# Reading a minibinder's interface with deoxycytidylate deaminase

A tyrosine on a beta strand marks our site on deoxycytidylate deaminase, with nonpolar neighbors around it and an aspartate on a nearby helix. A 65-residue minibinder faces this surface.

Target sequence: MTELKRDQAWWDRHFLGVAKAVANASKDPSTKIGAIIVRPDRSEVSQGYNGFPKGIADTAERLNDRDQKLELVIHGEENALLKAHENVSGCTMYVWPLFSCAKCALKIIQSGITRVVSPPATQERWKASYEKAMALYDEAGVAYTFIEGEI

Starting binder: QEVNIGIDPEVRAMVMAIFKKHKFNFDERQAFFLNVYKLMDKYGDRATPEQILQEAARRVLEARQ

Predicted starting complex, target first:
Amino acid sequence: MTELKRDQAWWDRHFLGVAKAVANASKDPSTKIGAIIVRPDRSEVSQGYNGFPKGIADTAERLNDRDQKLELVIHGEENALLKAHENVSGCTMYVWPLFSCAKCALKIIQSGITRVVSPPATQERWKASYEKAMALYDEAGVAYTFIEGEI
Amino acid sequence: QEVNIGIDPEVRAMVMAIFKKHKFNFDERQAFFLNVYKLMDKYGDRATPEQILQEAARRVLEARQ
């Protein structure tokens, strides 16, 4: 009897699509980032999008003032980690639409996540940070893959 | 789960060996993975992980020309 199967590529595209949907909740006027943490059995741990912490008002002044926004914003990856409320060792993180910055890579490594998936990171202005993140992942043994999402 | 990139330690080791052998930079490593997923779509279970990874690498090397 043939069993219906979905391969890794199907699941990676599926969860990257979920991360994209999560990003839509962000109020950031420039870049909306979504992340999801998934267990090896493909059940969901948590989601996060970039934004100000709960209890910090999302005023137009703060969102449209780059310095204030950058002081207050929590990254989507960081929010997913903070909302996990459990040990995420061995989990995969999916991030849309960007790869990891170096600071998030450190936190992802420390959390015990073993694999990160994102669309290709093509923004020249952040390339140096992405290269640092990739080097940190290489050193720590965190896997990364790049896949074009379903759009 | 014939090709378990980043999950299967043996597959991950093959990927890192390819990157080291050919000194793939950031852009080339991204292209490599895009090729892997395209090849997984095309061949599925009909190709081994090693076949998929070697062909993905060959395409990146070809693009250098």
């Amino acid at each position: 009897m043939t069993e219906l199967k979905r391969d890794q590529a199907w699941w990676d595209r599926h969860f990257l699509g979920v991360a994209k949907a999560v990003a839509n909740a962000s109020k950031d006027p420039s870049t909306k980032i979504g992340a999801i943490i998934v267990r090896p059995d493909r059940s969901e741990v948590s989601q996060g999008y970039n934004g100000f912490p709960k209890g910090i008002a999302d005023t137009a002044e703060r969102l449209n003032d780059r310095d204030q926004k950058l002081e207050l914003v929590i990254h989507g990856e960081e929010n997913a980690l903070l909302k996990a409320h459990e040990n995420v060792s061995g989990c995969t993180m999916y991030v849309w639409p960007l790869f990891s910055c170096a600071k998030c890579a450190l936190k992802i490594i420390q959390s015990g996540i073993t694999r990160v998936v994102s669309p290709p990171a093509t923004q020249e202005r952040w390339k140096a940070s992405y290269e640092k993140a990739m080097a940190l992942y290489d050193e720590a043994g965190v896997a990364y893959t790049f896949i074009e999402g379903e759009i | 789960q014939e090709v378990n990139i980043g999950i299967d330690p043996e597959v991950r080791a093959m990927v890192m060996a390819i990157f080291k052998k050919h000194k793939f930079n950031f852009d080339e490593r991204q292209a490599f993975f895009l090729n892997v997923y395209k090849l997984m779509d095309k061949y599925g279970d009909r190709a081994t992980p090693e076949q998929i990874l070697q062909e993905a690498a060959r395409r990146v090397l070809e693009a250098r020309q």

All the structures here are computer models, and all the outcomes are predictions drawn from them rather than measurements.

That tyrosine is the target's Tyr144. From the binder's second helix, Phe33 rests against it, while Arg29 hydrogen-bonds to it and forms a salt bridge with target Asp138. The binder's opening loop and first helix add further contacts. Every replacement below is in the binder.

## Mutant 1

Q: Does Gly6 to Tyr with Tyr37 to Glu enhance predicted affinity over the starting design?

A: No, it is greatly diminished. Gly6, in the opening loop, only grazes the target, but Tyr37 lies against target Ala9 and strand residues 145 to 147, hydrogen-bonding to target Asp12 and Thr145. Glutamate would remove the ring and bring negative charge near that aspartate. However, the mutant cannot be placed reliably, and neither replacement is isolated.

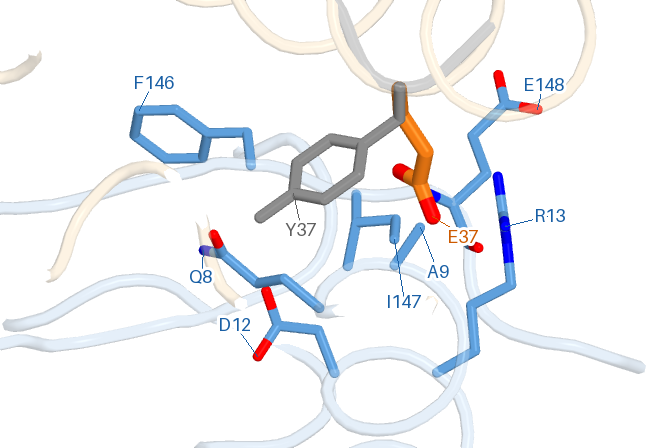
Tyr37 to Glu on the earlier pose, old side chain gray and new orange, with target residues including Asp12 and Ile147 in blue. Throughout, dashed lines are the polar contacts of just the one model drawn; the text follows the consensus of the predictions, so the two can differ.

## Mutant 2

Q: How does Arg12 to Trp with Met16 to Gln compare with the starting design?

A: It outperforms it in the prediction, and both first-helix replacements carry forward. Arg12 touches target Ala143 and hydrogen-bonds to the backbone of target Gly141, whereas tryptophan covers both Ala143 and Tyr144. Met16 merely leans on target Asp138, while glutamine's amide hydrogen-bonds to it. Either could explain the gain.

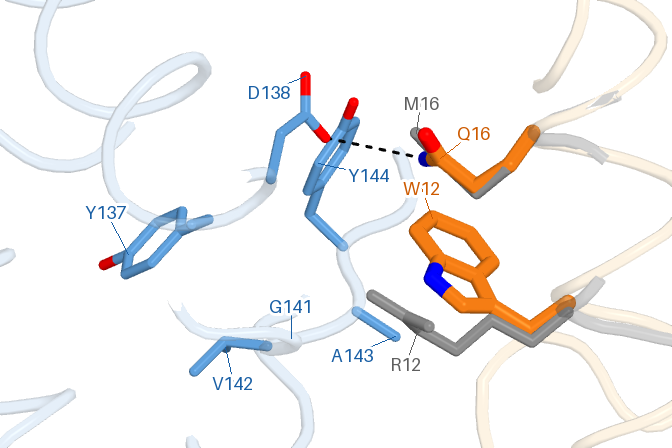
Arg12 to Trp and Met16 to Gln beside target Asp138, Ala143 and Tyr144.

## Mutant 3

Q: Is Gly6 to Tyr alone positive, negative or null for predicted affinity?

A: Negative, most likely. Tyrosine reaches target Gln8 and Ala9, and its backbone bonds to target Arg115, which glycine only brushes. But binder Ile5 loses its backbone hydrogen bonds to Gln8 and Arg115, suggesting that the added bulk unseats the loop.

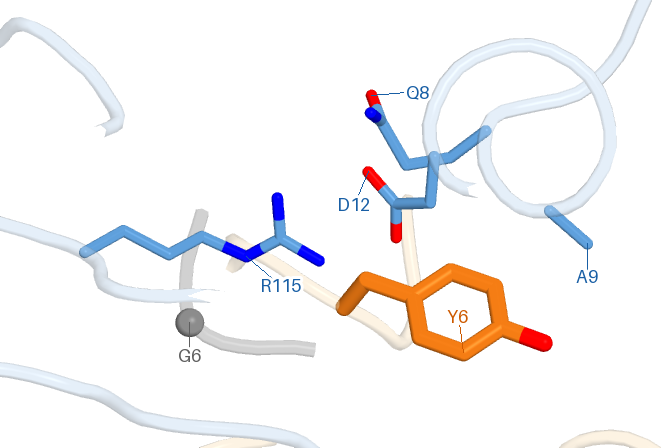
Gly6 to Tyr near target Gln8, Ala9 and Arg115, with the old binder overlaid on the new pose.

## Mutant 4

Q: Can I make Ile7 to Glu without losing predicted binding?

A: Yes, binding is expected to improve, and Glu7 joins the best design so far. Isoleucine rests against target Arg115. Glutamate instead forms a salt bridge with target Arg42 and a hydrogen bond with target Gln8, so an acid appears to suit this polar, positively charged patch.

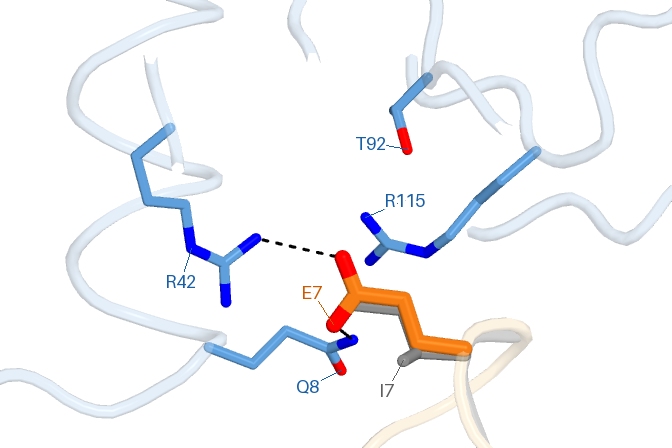
Ile7 to Glu among target Gln8, Arg42 and Arg115.

## Mutant 5

Q: Is binding preserved with Gln16 to Met?

A: No, predicted binding is sharply reduced. The hydrogen bond to target Asp138 disappears, methionine finds no lasting partner, and binder Arg29, Gln30 and Tyr37 each lose a contact. Glutamine seems to help seat the wider interface.

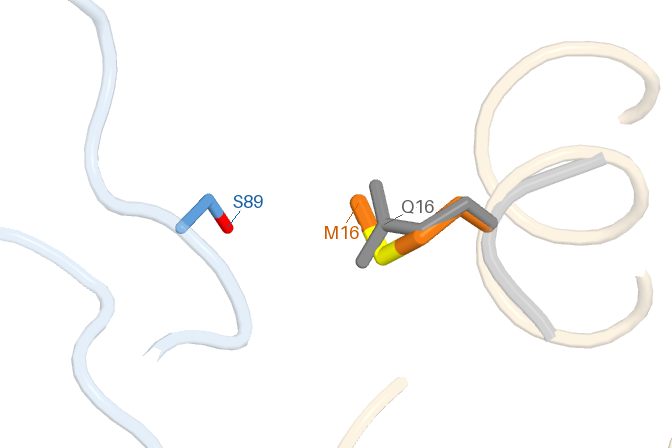
Gln16 to Met near target Ser89, with the old binder overlaid on the new pose.

## Mutant 6

Q: Does Arg29 to Tyr enhance affinity over the best design so far?

A: No, predicted affinity is greatly diminished. Arginine lies along target Met134, pairs with Asp138 and hydrogen-bonds to Tyr144. The mutant has no trustworthy bound arrangement, plausibly because a rigid, neutral ring cannot replace a flexible, charged side chain.

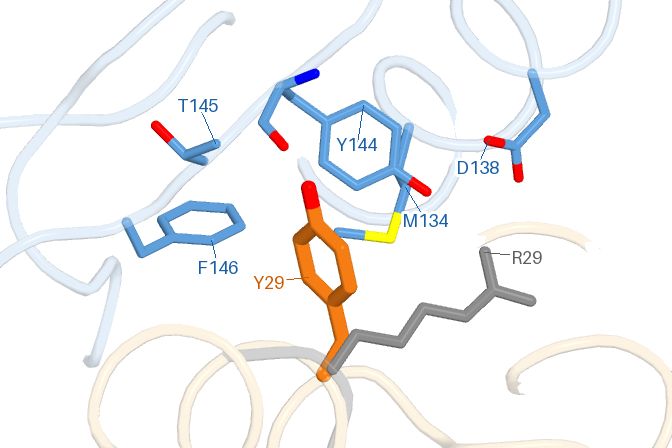
Arg29 to Tyr on the earlier pose, beside target Met134, Asp138 and Tyr144.

## Mutant 7

Q: How does Gln30 to His compare with the best design so far?

A: It falls short in the prediction. Both second-helix residues touch target Pro120, Ala121 and Phe146 and hydrogen-bond to Ala121's backbone. Binder Arg29 loses contact with target Met134, but otherwise the contacts explain little.

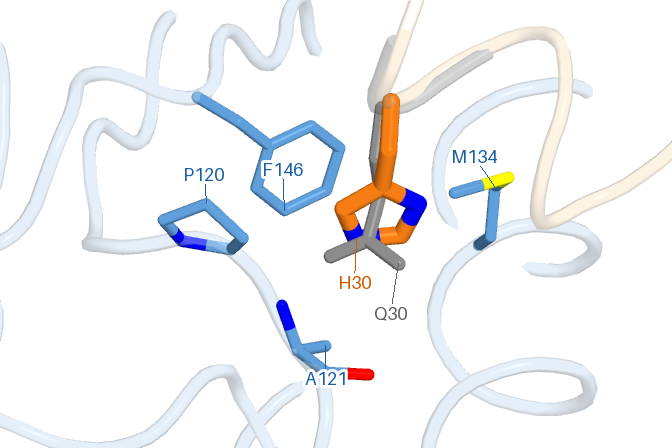
Gln30 to His beside target Pro120, Ala121 and Phe146.

## Mutant 8

Q: Are Val3 to Leu, Val15 to Ile and Lys42 to Gln together positive, negative or null for predicted affinity?

A: Positive, most likely, and all three carry forward. Loop position 3 still only skims target Gln8, and helical positions 15 and 42 have no stable target contact before or after. Binder Asn4 gains contact with Gln8, while binder Leu34 and Tyr37 lose some contacts, leaving the improvement without a clear explanation.

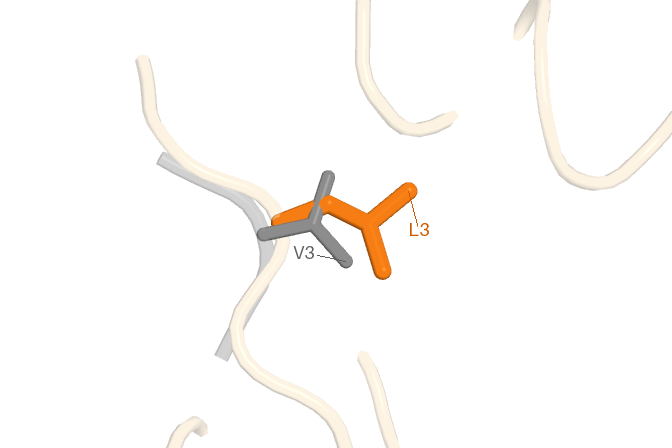
Val3 to Leu, with no target residue near enough to draw.

## Mutant 9

Q: Can I combine Ile5 to Ser, Arg29 to Met and Phe33 to Tyr without losing binding?

A: No, predicted binding drops steeply. No convincing complex emerges. Methionine cannot keep Arg29's salt bridge to target Asp138, echoing mutant 6. Still, altering Ile5 in the hydrogen-bonded loop or Phe33 against the target strand could also contribute.

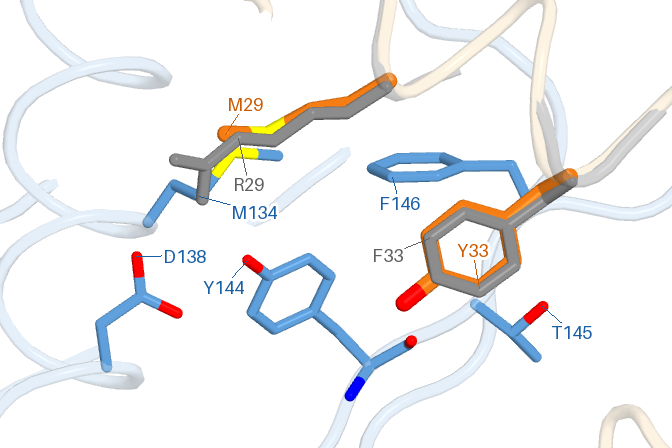
Phe33 to Tyr and Arg29 to Met on the earlier pose, near target Asp138, Tyr144 and Phe146.

## Mutant 10

Q: Is binding preserved with Phe33 to His?

A: No, it is heavily reduced in the model. Histidine touches target Tyr144, Thr145 and Phe146 as phenylalanine does, and even adds hydrogen bonds, although binder Tyr37 loses its bond to Thr145. The strand probably prefers a larger, nonpolar ring, since new hydrogen bonds may not repay the cost of stripping water from histidine.

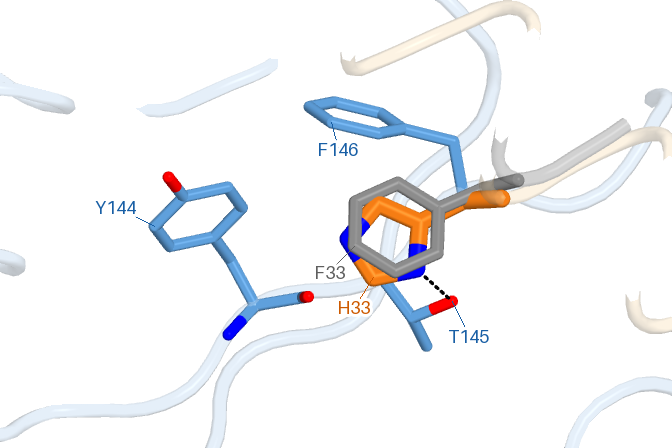
Phe33 to His against target Tyr144, Thr145 and Phe146.

## Mutant 11

Q: Do Glu7 to Leu, Trp12 to Arg and Gln16 to Lys together enhance affinity?

A: No, computed affinity is greatly diminished. Leucine trades the polar links to target Gln8 and Arg42 for contact with Arg115. Arginine leaves target Tyr144 for Gly141, and lysine, despite its charge, fails to engage target Asp138. These losses cannot be weighed separately.

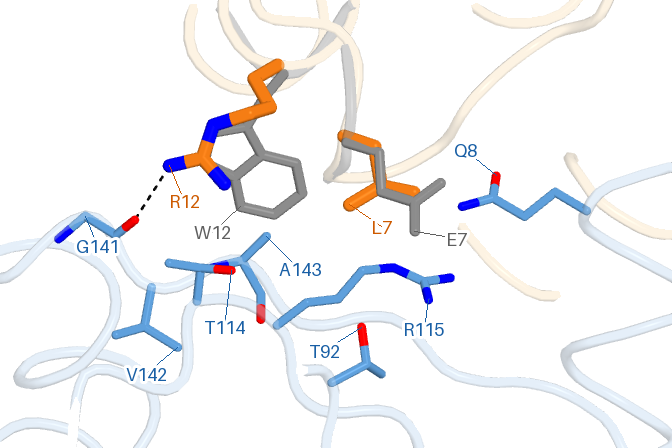
Trp12 to Arg and Glu7 to Leu near target Arg115, Gly141 and Ala143.

## Mutant 12

Q: How does combining Ile5 to Met, Glu7 to Asp and Gln16 to Asn compare with the best design so far?

A: It is predicted to fall far short. Methionine touches target Thr145 but loses the backbone bond to target Arg115. Aspartate gives up target Gln8 and Arg42, and asparagine misses target Asp138. Each of those two is a carbon shorter than its predecessor, so reach may matter alongside chemistry.

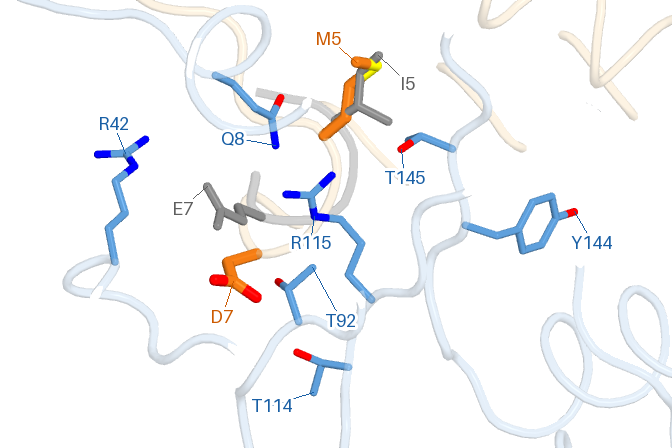
Ile5 to Met and Glu7 to Asp near target Gln8, Arg42 and Thr145.

## Mutant 13

Q: Is Asp41 to Glu positive, negative or null for predicted affinity?

A: Null, most likely, so Asp41 stays. Its salt bridge from the second helix to target Arg13 vanishes with nothing in exchange, suggesting that this pair contributes little.

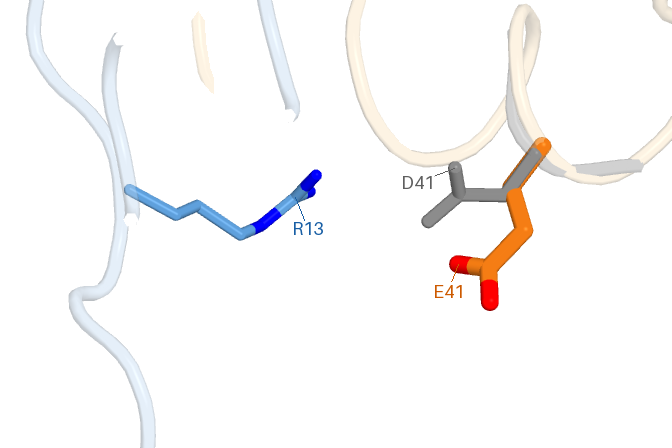
Asp41 to Glu beside target Arg13.

## Mutant 14

Q: Can I make Trp12 to Tyr without losing binding?

A: No, binding is expected to drop. Tyrosine keeps target Ala143 and picks up Gly141 but loses Tyr144. Tryptophan's broader double ring probably spans this surface better.

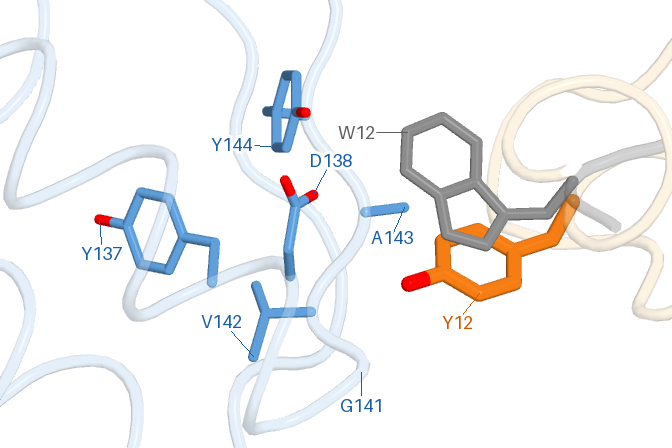
Trp12 to Tyr near target Gly141, Ala143 and Tyr144.

## Mutant 15

Q: Is binding preserved with Gln16 to Met plus Glu62 to Ala?

A: No, predicted binding is severely reduced. The binder cannot be positioned with confidence. Glu62, on the third helix, has no regular target partner, so losing Gln16's bond to target Asp138 is the likelier cause, given mutant 5.

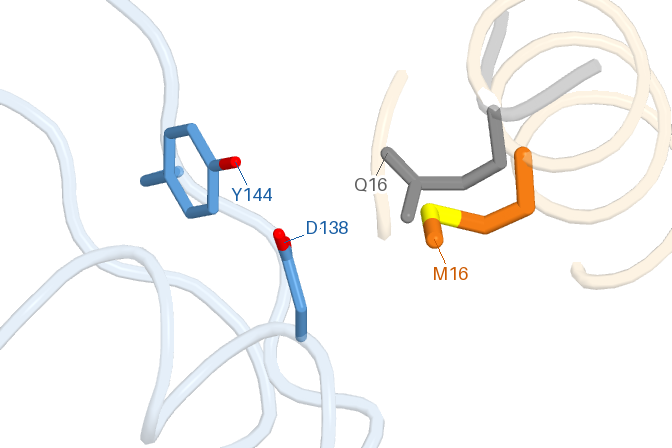
Gln16 to Met near target Asp138 and Tyr144.

## Mutant 16

Q: Does Gln30 to Met enhance affinity?

A: No, predicted affinity is comparable, and Gln30 stays. Methionine keeps contact with target Pro120, Ala121 and Phe146 but drops the hydrogen bond to Ala121. Histidine keeps that bond and fares worse, so a flexible fit seems to matter more here.

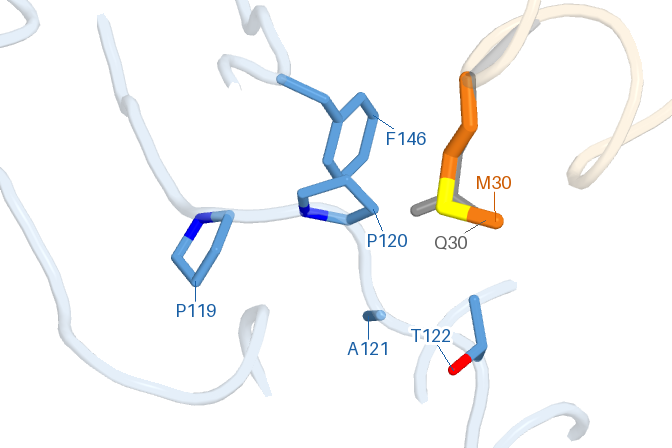
Gln30 to Met beside target Pro120, Ala121 and Phe146.

## What this target wants

The best design overall is mutant 8, predicted to be far better than the start. It carries Val3 to Leu, Ile7 to Glu, Arg12 to Trp, Val15 to Ile, Met16 to Gln and Lys42 to Gln.

Final binder: QELNIGEDPEVWAMIQAIFKKHKFNFDERQAFFLNVYKLMDQYGDRATPEQILQEAARRVLEARQ

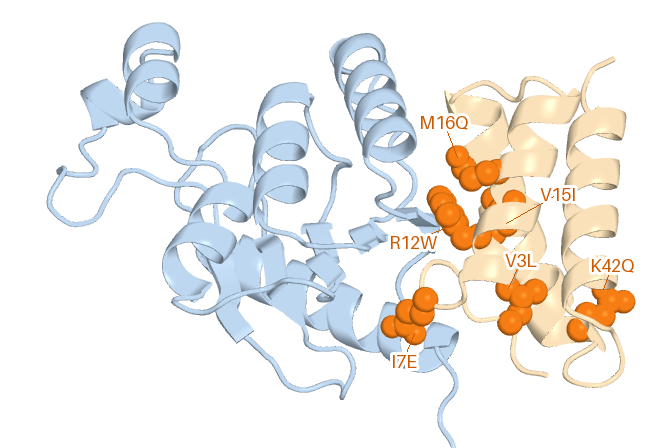
The final complex, target pale blue and binder pale orange, with side chains changed from the start as orange spheres.

The predictions favor a binder that surrounds target Asp138 and Tyr144 with a positive Arg29, a hydrogen-bonding Gln16, a broad Trp12 and a nonpolar Phe33. In the binder's loop, they favor a small Gly6 and an acidic Glu7 that reaches target Arg42. Binder Phe26 and Tyr37 add aromatic contacts, though the first is never varied and the second never alone.

There is latitude at binder position 30, which accepts flexible glutamine or methionine, and at 41, which accepts either acid. The models argue against bulk at 6, a smaller ring at 12, histidine at 30 or 33, and above all giving up Phe33 or either partner of target Asp138.